Target: a helix-turn-helix transcriptional regulator from Sphingomonas.

Target sequence: MTAMPSPDTIRERIKFLAAQRGTTLLDLSKRIGRNEAYLQQFIERGSPRRLREDDRLHLAMALDVDERLLGARDPWSPIDASAEVQLALI

Starting minibinder sequence: MSLKELFIELIRAVRKEYGDDAVERVAKLSLRELRELLREVGAKEIPELAGLSDEEVYQIRRMALKVDFVRRQARMAA

The two are predicted to dock like this:
Amino acid sequence: MTAMPSPDTIRERIKFLAAQRGTTLLDLSKRIGRNEAYLQQFIERGSPRRLREDDRLHLAMALDVDERLLGARDPWSPIDASAEVQLALI
Amino acid sequence: MSLKELFIELIRAVRKEYGDDAVERVAKLSLRELRELLREVGAKEIPELAGLSDEEVYQIRRMALKVDFVRRQARMAA
């Protein structure tokens, strides 16, 4: 069964992945281009109810995980990273 | 032209008009705003951009988002 994870499941995954990588929600929020409280508000206060697609993409890249873990239907995965590095040089 | 090549040409055109923040500018656009930009650039330089499907426009935007993230990470590491 490949059902999409609930928002609460995604929140727990982000906390786990951040801890596993020795980073913080504050640092991750800044890395994805949001204010430093953004992920804390998402996780602790439930606002927004779901991550925007852009934020989910950037968060997956920051955490170095397949975007499907964060609920994506059109996922990015770390195996694609080299193509983006080449394009960044333009 | 492939979609990747069209993305590269779009960024070159936007950079020429608006400067070095071209990728970031494109990445901040909604899909509707991106369609409008594509029509503009298509009318001026690259006609194929004006005729892209909704799926192709969506993929262009995702390319911009990914490249923007990589560029931002490089700046933060410097």
């Amino acid at each position: 069964m490949t059902a999409m994870p609930s928002p609460d499941t995604i929140r727990e995954r982000i906390k786990f992945l951040a801890a596993q990588r020795g980073t913080t929600l504050l640092d991750l929020s800044k890395r994805i281009g949001r204010n430093e409280a953004y992920l804390q508000q998402f996780i602790e206060r439930g606002s927004p109810r779901r991550l925007r697609e852009d934020d989910r993409l950037h968060l997956a890249m920051a955490l170095d995980v397949d975007e499907r873990l964060l609920g994506a239907r059109d996922p990015w995965s770390p195996i694609d990273a080299s193509a983006e590095v080449q394009l960044a040089l333009i | 032209m492939s979609l990747k090549e069209l993305f590269i040409e779009l960024i070159r055109a936007v950079r020429k008009e608006y400067g070095d923040d071209a990728v970031e500018r494109v990445a901040k656009l909604s899909l509707r705003e991106l369609r409008e930009l594509l029509r503009e650039v298509g009318a001026k330089e690259i006609p194929e951009l004006a005729g892209l499907s909704d799926e192709e426009v969506y993929q262009i935007r995702r390319m911009a988002l990914k490249v923007d993230f990589v560029r931002r990470q490089a700046r933060m590491a410097a």

All structures and binding effects here are computed predictions, not measurements.

## Variant 1

Q: Binder Tyr58 hydrogen-bonds to target Glu53, Arg62 forms salt bridges with target Glu53 and Glu67, Leu65 rests on target Asp54 and Leu57, and Arg71 contacts target Ala88. With budget only for improvements, does combining p.Tyr58His, p.Arg62Leu, p.Leu65Ile and p.Arg71Tyr qualify?

A: It doesn't; predicted binding drops sharply, so the starting design remains the parent sequence. No reliable pose emerges. Lost salt bridges may contribute, but no replacement is tested alone.

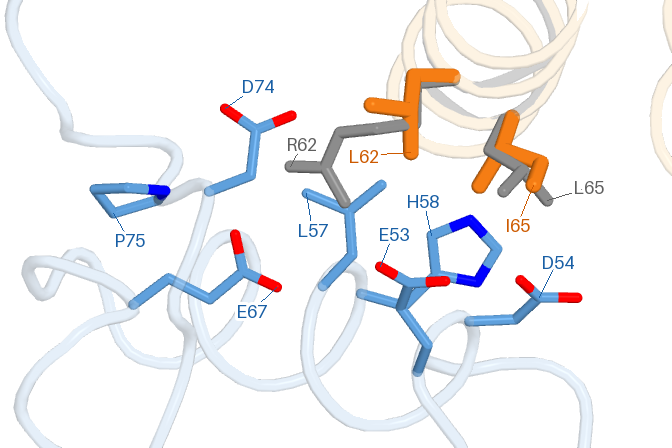
Binder p.Arg62Leu and p.Leu65Ile overlaid on the parent pose, with old side chains gray, new ones orange, and target residues including Glu53, Leu57 and Glu67 blue. In every panel, a dashed line is a polar contact in that particular model; the text counts only contacts that most of the models share.

## Variant 2

Q: Binder Lys4 touches target Leu87, and Arg71 hydrogen-bonds to the backbone of target Ala88. Lys66 lies against target Leu57, Met61 and Trp76 and pairs with target Glu84. Should we expect improvement from p.Lys4Arg, p.Lys66Ile and p.Arg71Lys?

A: Yes, improvement is expected, and this becomes the parent sequence. Ile66 keeps the packing without the salt bridge, while Arg4 and Lys71 only graze the target. Isoleucine plausibly suits its largely nonpolar neighbours, though the credit cannot be assigned.

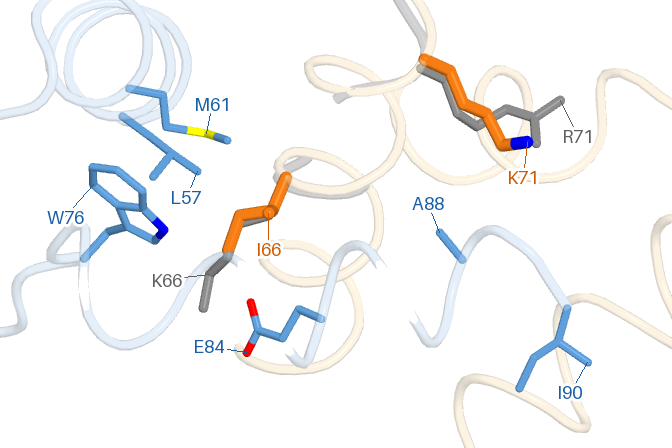
Binder p.Lys66Ile and p.Arg71Lys with target Leu57, Met61, Trp76, Glu84 and Ala88.

## Variant 3

Q: Binder Phe69 sits against target His58, Met61 and Ala62. Is p.Phe69His tolerated without loss of predicted affinity?

A: No, much of the predicted affinity is lost, and the binder cannot be placed with confidence. A smaller, more polar ring probably covers this patch of target helix poorly.

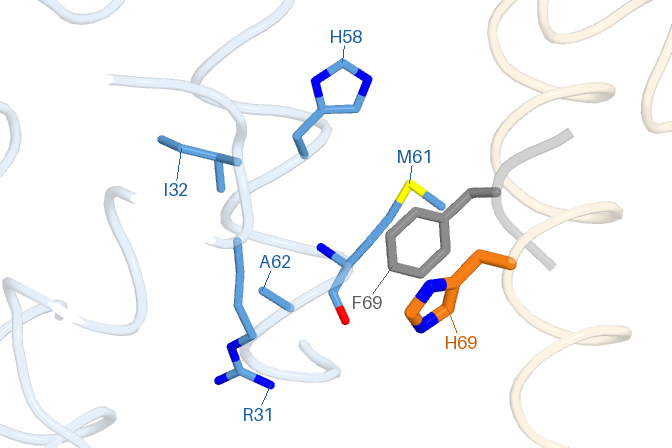
Binder p.Phe69His with target His58, Met61 and Ala62.

## Variant 4

Q: Binder Arg61 forms a salt bridge with target Asp54. Does p.Arg61Lys make a weaker binder?

A: No, modelled binding is about the same, and the parent sequence stays. Lysine keeps the bridge, suggesting that either positive side chain serves. Elsewhere, binder Arg72 gains contact with target Gly33.

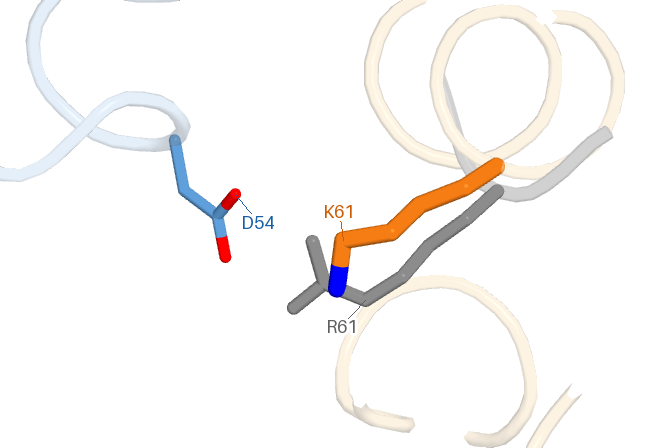
Binder p.Arg61Lys with target Asp54.

## Variant 5

Q: Binder Arg12, in helix 1, has no lasting target contact, whereas Arg62, in helix 5, touches target Leu57 and pairs with target Glu67. Can p.Arg12Asp with p.Arg62Asn out-bind the parent sequence?

A: No, it is predicted to fall far short, with no dependable pose. Short, neutral asparagine cannot replace the salt bridge, a likely cause, although Asp12 may also matter.

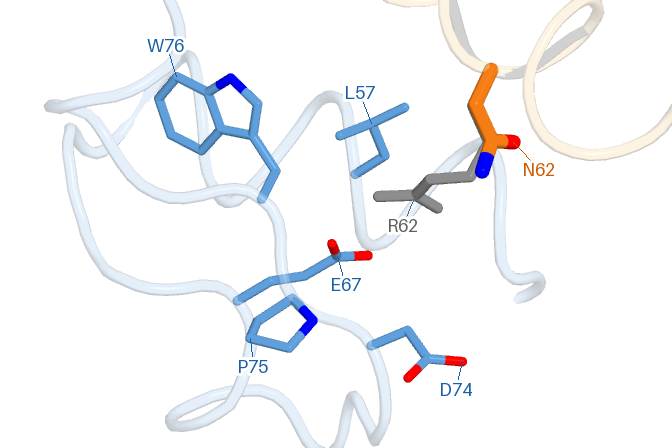
Binder p.Arg62Asn overlaid on the parent pose, with target Leu57, Glu67 and Asp74.

## Variant 6

Q: Binder Leu65 rests on target Asp54 and Leu57, and Ile66 on target Leu57, Met61, Trp76 and Glu84. How does binding shift, if at all, with p.Leu65Lys and p.Ile66Phe?

A: Computed binding shifts steeply downward, and the placement becomes uncertain. Burying a charge at 65 or fitting a rigid ring at 66 could each disturb the packing around target Leu57.

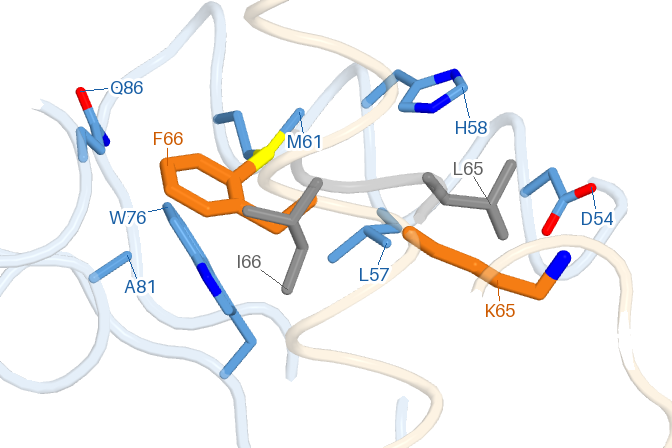
Binder p.Leu65Lys and p.Ile66Phe with target Asp54, Leu57, Met61 and Trp76.

## Variant 7

Q: Binder Tyr58 hydrogen-bonds to target Glu53, and Phe69 covers target His58, Met61 and Ala62. Gln73 hydrogen-bonds to target Arg31, which Met76 brushes. Does combining p.Tyr58Asn, p.Phe69Trp, p.Gln73Tyr and p.Met76Gln earn a place in a budget reserved for improvements?

A: It doesn't; predicted binding falls heavily, leaving no trustworthy pose. Larger side chains at 69 and 73 may crowd the interface, but the effects cannot be separated.

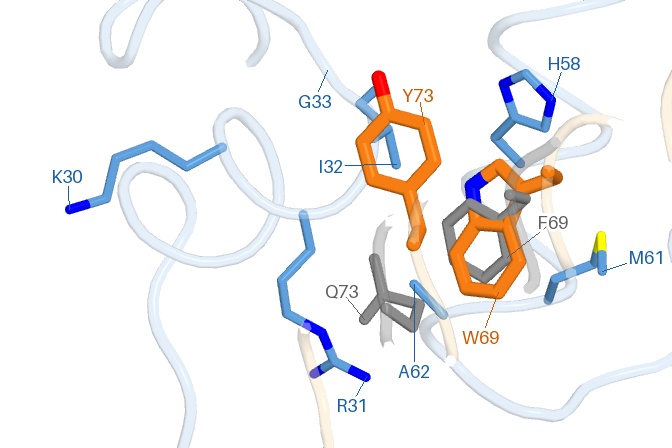
Binder p.Phe69Trp and p.Gln73Tyr with target Arg31, His58, Met61 and Ala62.

## Variant 8

Q: Binder Glu36, in helix 3, has no stable target partner. Ile66 meets target Leu57, Met61, Trp76 and Glu84, and Val70 meets target Val85. If we introduce p.Glu36Ala, p.Ile66Arg and p.Val70Ala, should the binder improve?

A: No, expect a large decline, with no convincing bound arrangement. Trimming Val70 may remove useful packing, though this combination cannot show which replacement is responsible.

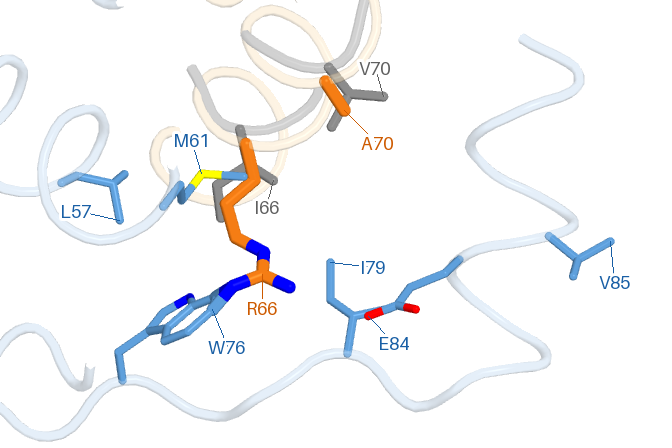
Binder p.Ile66Arg and p.Val70Ala with target Leu57, Met61, Trp76, Glu84 and Val85.

## Variant 9

Q: Binder Phe69 lies across target His58, Met61 and Ala62. Is p.Phe69Tyr, which adds only a hydroxyl, tolerated?

A: No, predicted affinity is lost. Tyr69 keeps those contacts and hydrogen-bonds to the backbone of target Ala62, but binder Gln73 loses a hydrogen bond to target Arg31. The new bond may not repay that loss and the cost of stripping water from the hydroxyl.

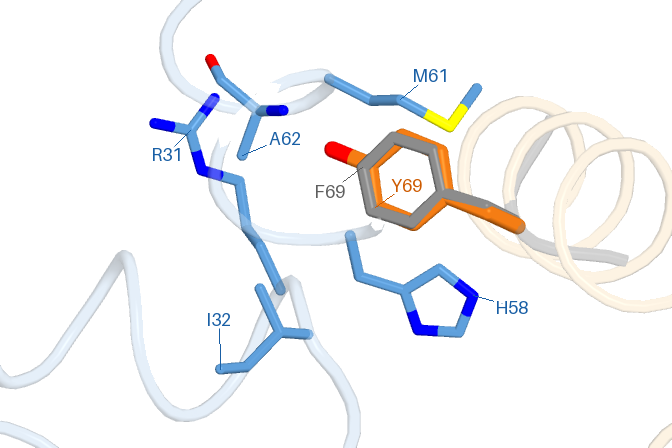
Binder p.Phe69Tyr with target Arg31, His58, Met61 and Ala62.

## Variant 10

Q: Binder Val14 has no regular target contact, Tyr58 hydrogen-bonds to target Glu53, and Met76 grazes target Arg31. Ile66 touches target Leu57, Met61, Trp76 and Glu84. Do p.Val14Leu, p.Tyr58Arg, p.Ile66Arg and p.Met76Leu make a weaker binder?

A: No, a stronger one is predicted, and it becomes the parent sequence. Arg58 forms salt bridges with target Glu53 and Asp74, Arg66 keeps the packing while pairing with target Glu84, and Leu76 settles against target Arg31. Leu14 stays off the interface. Binder Arg62 also gains a bridge to target Glu53, and Arg72 reaches target Gly33.

Better charge matching is a plausible reason. Since p.Ile66Arg also appears in variant 8, the accompanying replacements evidently matter.

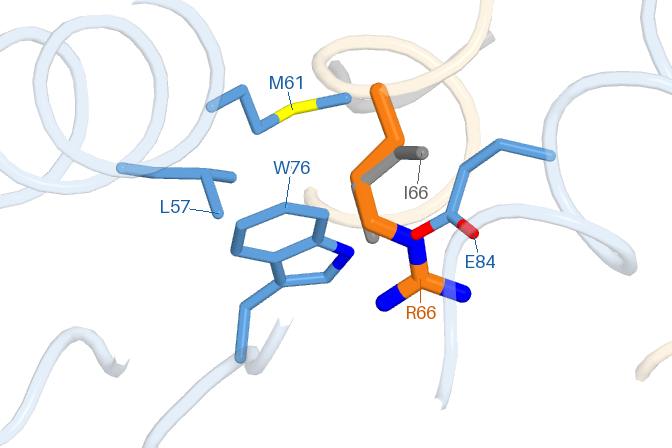
Binder p.Ile66Arg with target Leu57, Met61, Trp76 and Glu84.

## Variant 11

Q: Binder Arg62 pairs with target Glu53 and Glu67, and Arg66 with target Glu84, while Leu65 and Phe69 cover target Leu57 and Met61 respectively. Can p.Arg62Asn, p.Leu65Tyr, p.Arg66Asn and p.Phe69Ser together out-bind the parent sequence?

A: No, modelled binding falls far short, and the pose is unresolved. Changing salt bridges and nonpolar packing together probably leaves helix 5 little grip.

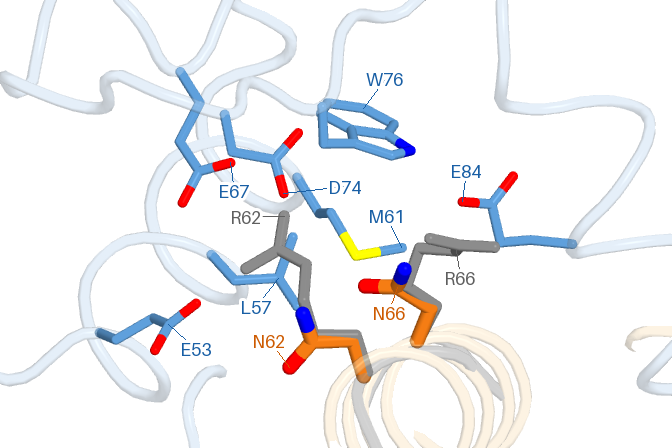
Binder p.Arg62Asn and p.Arg66Asn overlaid on the parent pose, with target Glu53, Leu57, Glu67 and Glu84.

## Variant 12

Q: Binder Asp68 sits in helix 5 without a consistent target contact. Which way, if any, does p.Asp68Lys shift binding?

A: Predicted binding shifts upward, and the replacement joins the parent sequence. Lys68 has no consistent contact either, though binder Arg72 now touches target Ile32. The contacts offer no direct explanation; longer-range attraction to the target's acidic residues is one possibility.

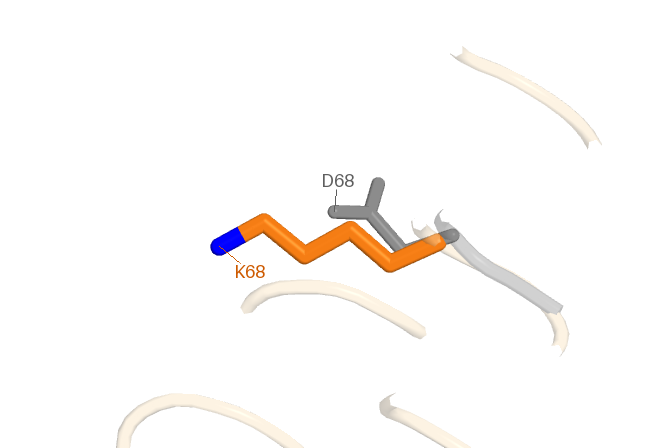
Binder p.Asp68Lys, with no target residue near enough to draw.

## Variant 13

Q: Binder Arg62 bridges to target Glu53 and Glu67, Leu65 meets target Asp54 and Leu57, and Arg72 meets target Ile32 and Gly33. Met63 has no settled target partner. If only improvements are funded, does combining p.Arg62Asn, p.Met63Tyr, p.Leu65Gln and p.Arg72Gln qualify?

A: It doesn't; computed binding goes far down, with no credible pose. Losing charge at 62 and nonpolar surface at 65 may both contribute.

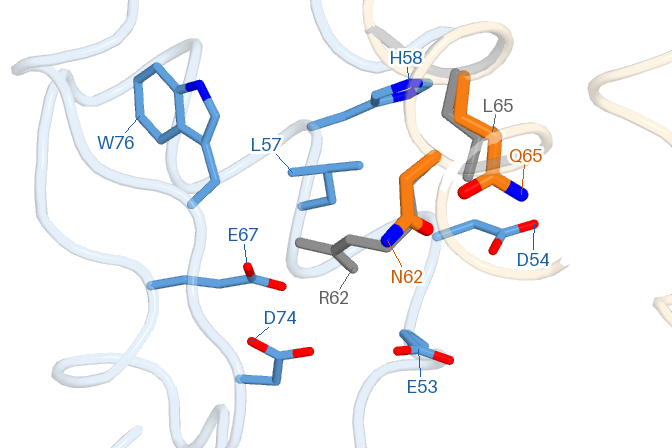
Binder p.Arg62Asn and p.Leu65Gln overlaid on the parent pose, with target Glu53, Asp54, Leu57 and Glu67.

## Variant 14

Q: Binder Arg66 runs along target Leu57, Met61 and Trp76 to pair with target Glu84. Arg72 touches target Ile32 and Gly33, and Leu76 touches target Arg31. Should we expect a gain from p.Arg66His, p.Arg72Lys and p.Leu76Pro?

A: No, expect a severe decline. The binder's position is uncertain, but histidine may lack the reach and charge for target Glu84, and proline may disrupt the helix end.

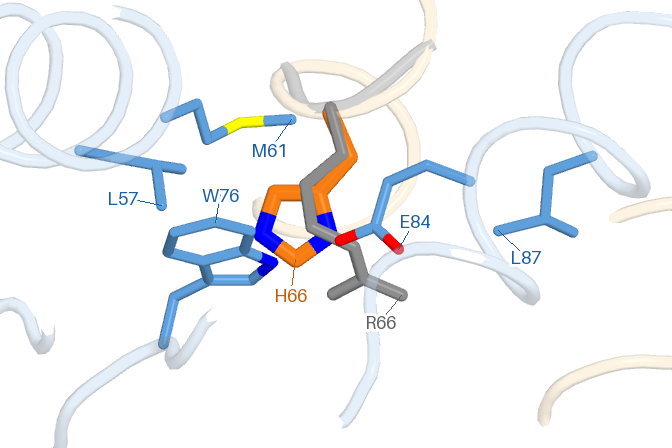
Binder p.Arg66His overlaid on the parent pose, with target Leu57, Met61, Trp76 and Glu84.

## Variant 15

Q: Binder Arg75 makes no persistent target contact, while Leu76 leans on target Arg31. Are p.Arg75Lys and p.Leu76Ala tolerated together?

A: No, modelled affinity declines. Neither new residue holds a target contact, and binder Arg72 loses touch with target Ile32. Alanine is probably too short to preserve the packing, although an effect of Lys75 remains possible.

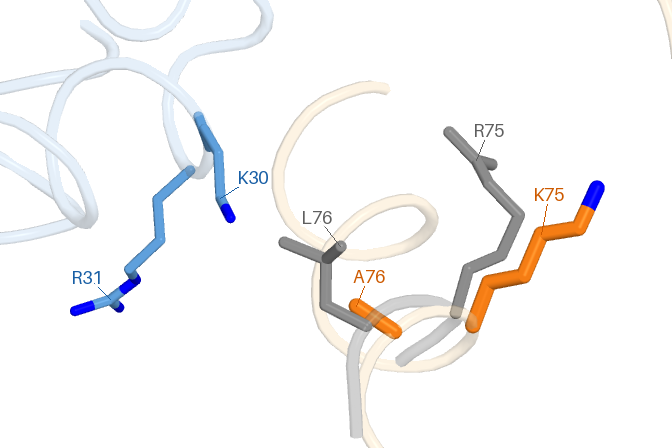
Binder p.Arg75Lys and p.Leu76Ala with target Lys30 and Arg31.

## Variant 16

Q: Binder Ile46 lies in a loop off the interface, and Glu55, in helix 5, sits near the similarly charged target Asp74. Do p.Ile46Val and p.Glu55Leu weaken binding?

A: No, they are predicted to strengthen it, and both enter the parent sequence. Val46 remains off the interface, and Leu55 only skims target Asp74. Relief of charge repulsion is a likely reason, though it is not isolated, and binder Arg58 now approaches the positive target Arg56.

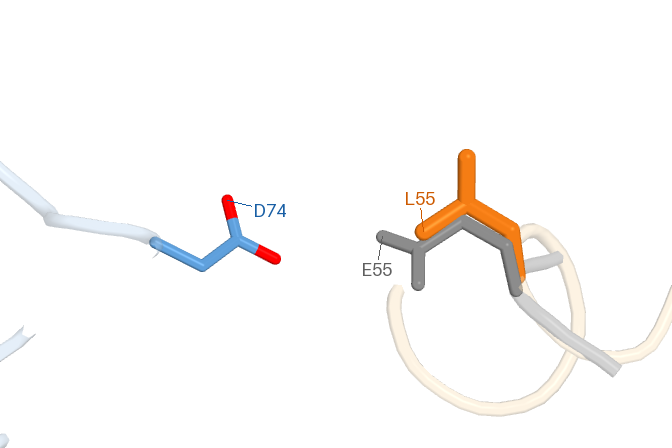
Binder p.Glu55Leu with target Asp74.

## Variant 17

Q: Binder Arg62 pairs with target Glu53 and Glu67. Arg72 lies along target Arg31, Ile32 and Gly33, hydrogen-bonding to the backbone there. Can p.Arg62His with p.Arg72Lys out-bind the parent sequence?

A: No, it falls far short in the prediction, without a well-defined pose. Mostly neutral histidine probably cannot engage both glutamates, and lysine may lose arginine's contacts.

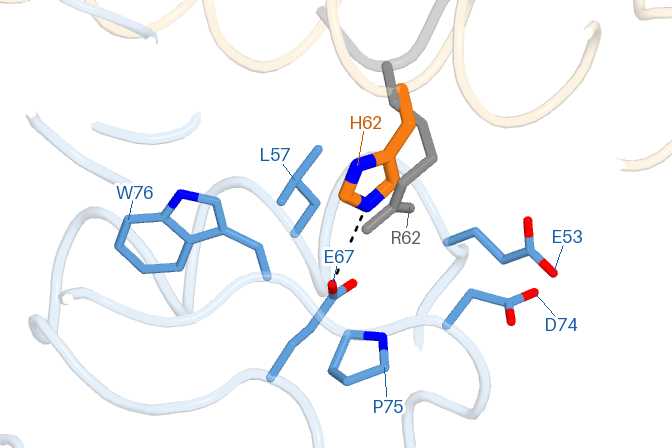
Binder p.Arg62His with target Glu53, Leu57, Glu67 and Asp74.

## Variant 18

Q: Binder Arg61 pairs with target Asp54. How does binding shift, if at all, with p.Arg61Val?

A: Predicted binding shifts sharply downward, so the parent sequence stays. Val61 holds no target contact and the pose moves, breaking the contacts of binder Arg4, Val70 and Arg72 with target Gln86, Glu84 and Arg31 in whole or in part. Since lysine is tolerated here, the salt bridge probably helps position the helix.

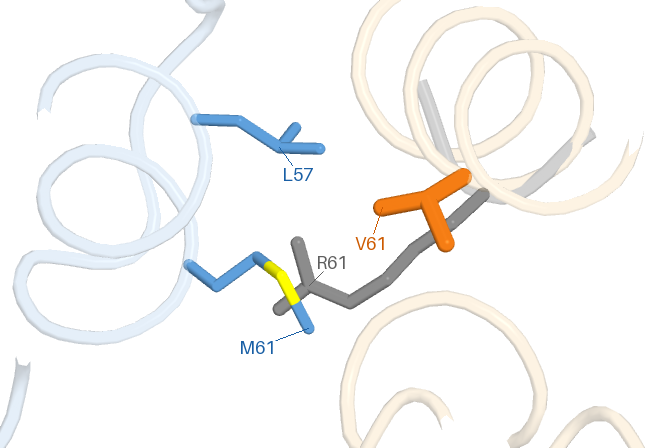
Binder p.Arg61Val, with the parent overlaid on the new pose, beside target Leu57 and Met61.

## The resulting design

The best design is variant 16, predicted to bind far better than the start. It carries p.Lys4Arg, p.Val14Leu, p.Ile46Val, p.Glu55Leu, p.Tyr58Arg, p.Lys66Arg, p.Asp68Lys, p.Arg71Lys and p.Met76Leu.

Final sequence: MSLRELFIELIRALRKEYGDDAVERVAKLSLRELRELLREVGAKEVPELAGLSDLEVRQIRRMALRVKFVKRQARLAA

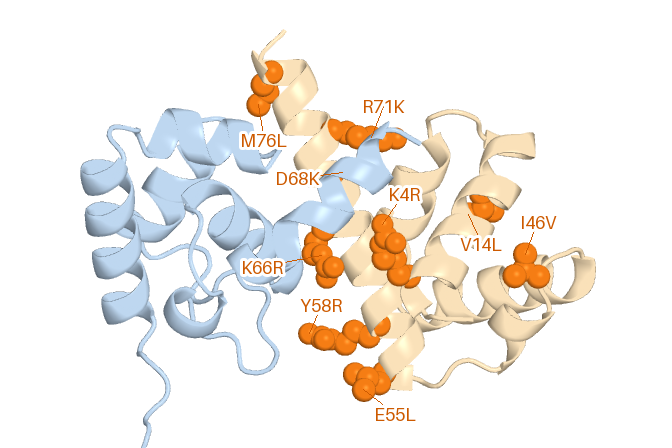
The final complex, with the target pale blue, the binder pale orange, and side chains that differ from the start as orange spheres.

## What the predictions favor

Binder helix 5 carries most of the interface, with helix 1 adding contacts around target Leu87 and Ile90. The predictions favor long, positive side chains facing the target's acids: Arg58 for target Glu53 and Asp74, arginine or lysine at 61 for target Asp54, and Arg62 for target Glu53 and Glu67. Position 66 needs to pack against target Leu57, Met61 and Trp76, as both isoleucine and arginine can.

They also favor nonpolar Leu65, Phe69, Val70 and Leu76, with Arg72 and Gln73 near target Arg31. Of these, only Phe69 is tested alone, and it outperforms histidine and tyrosine. The predictions argue against acidic residues at 68 and probably 55, polar rings at 69, and removing the positive charge at 61 or, on the evidence of combined replacements, at 62.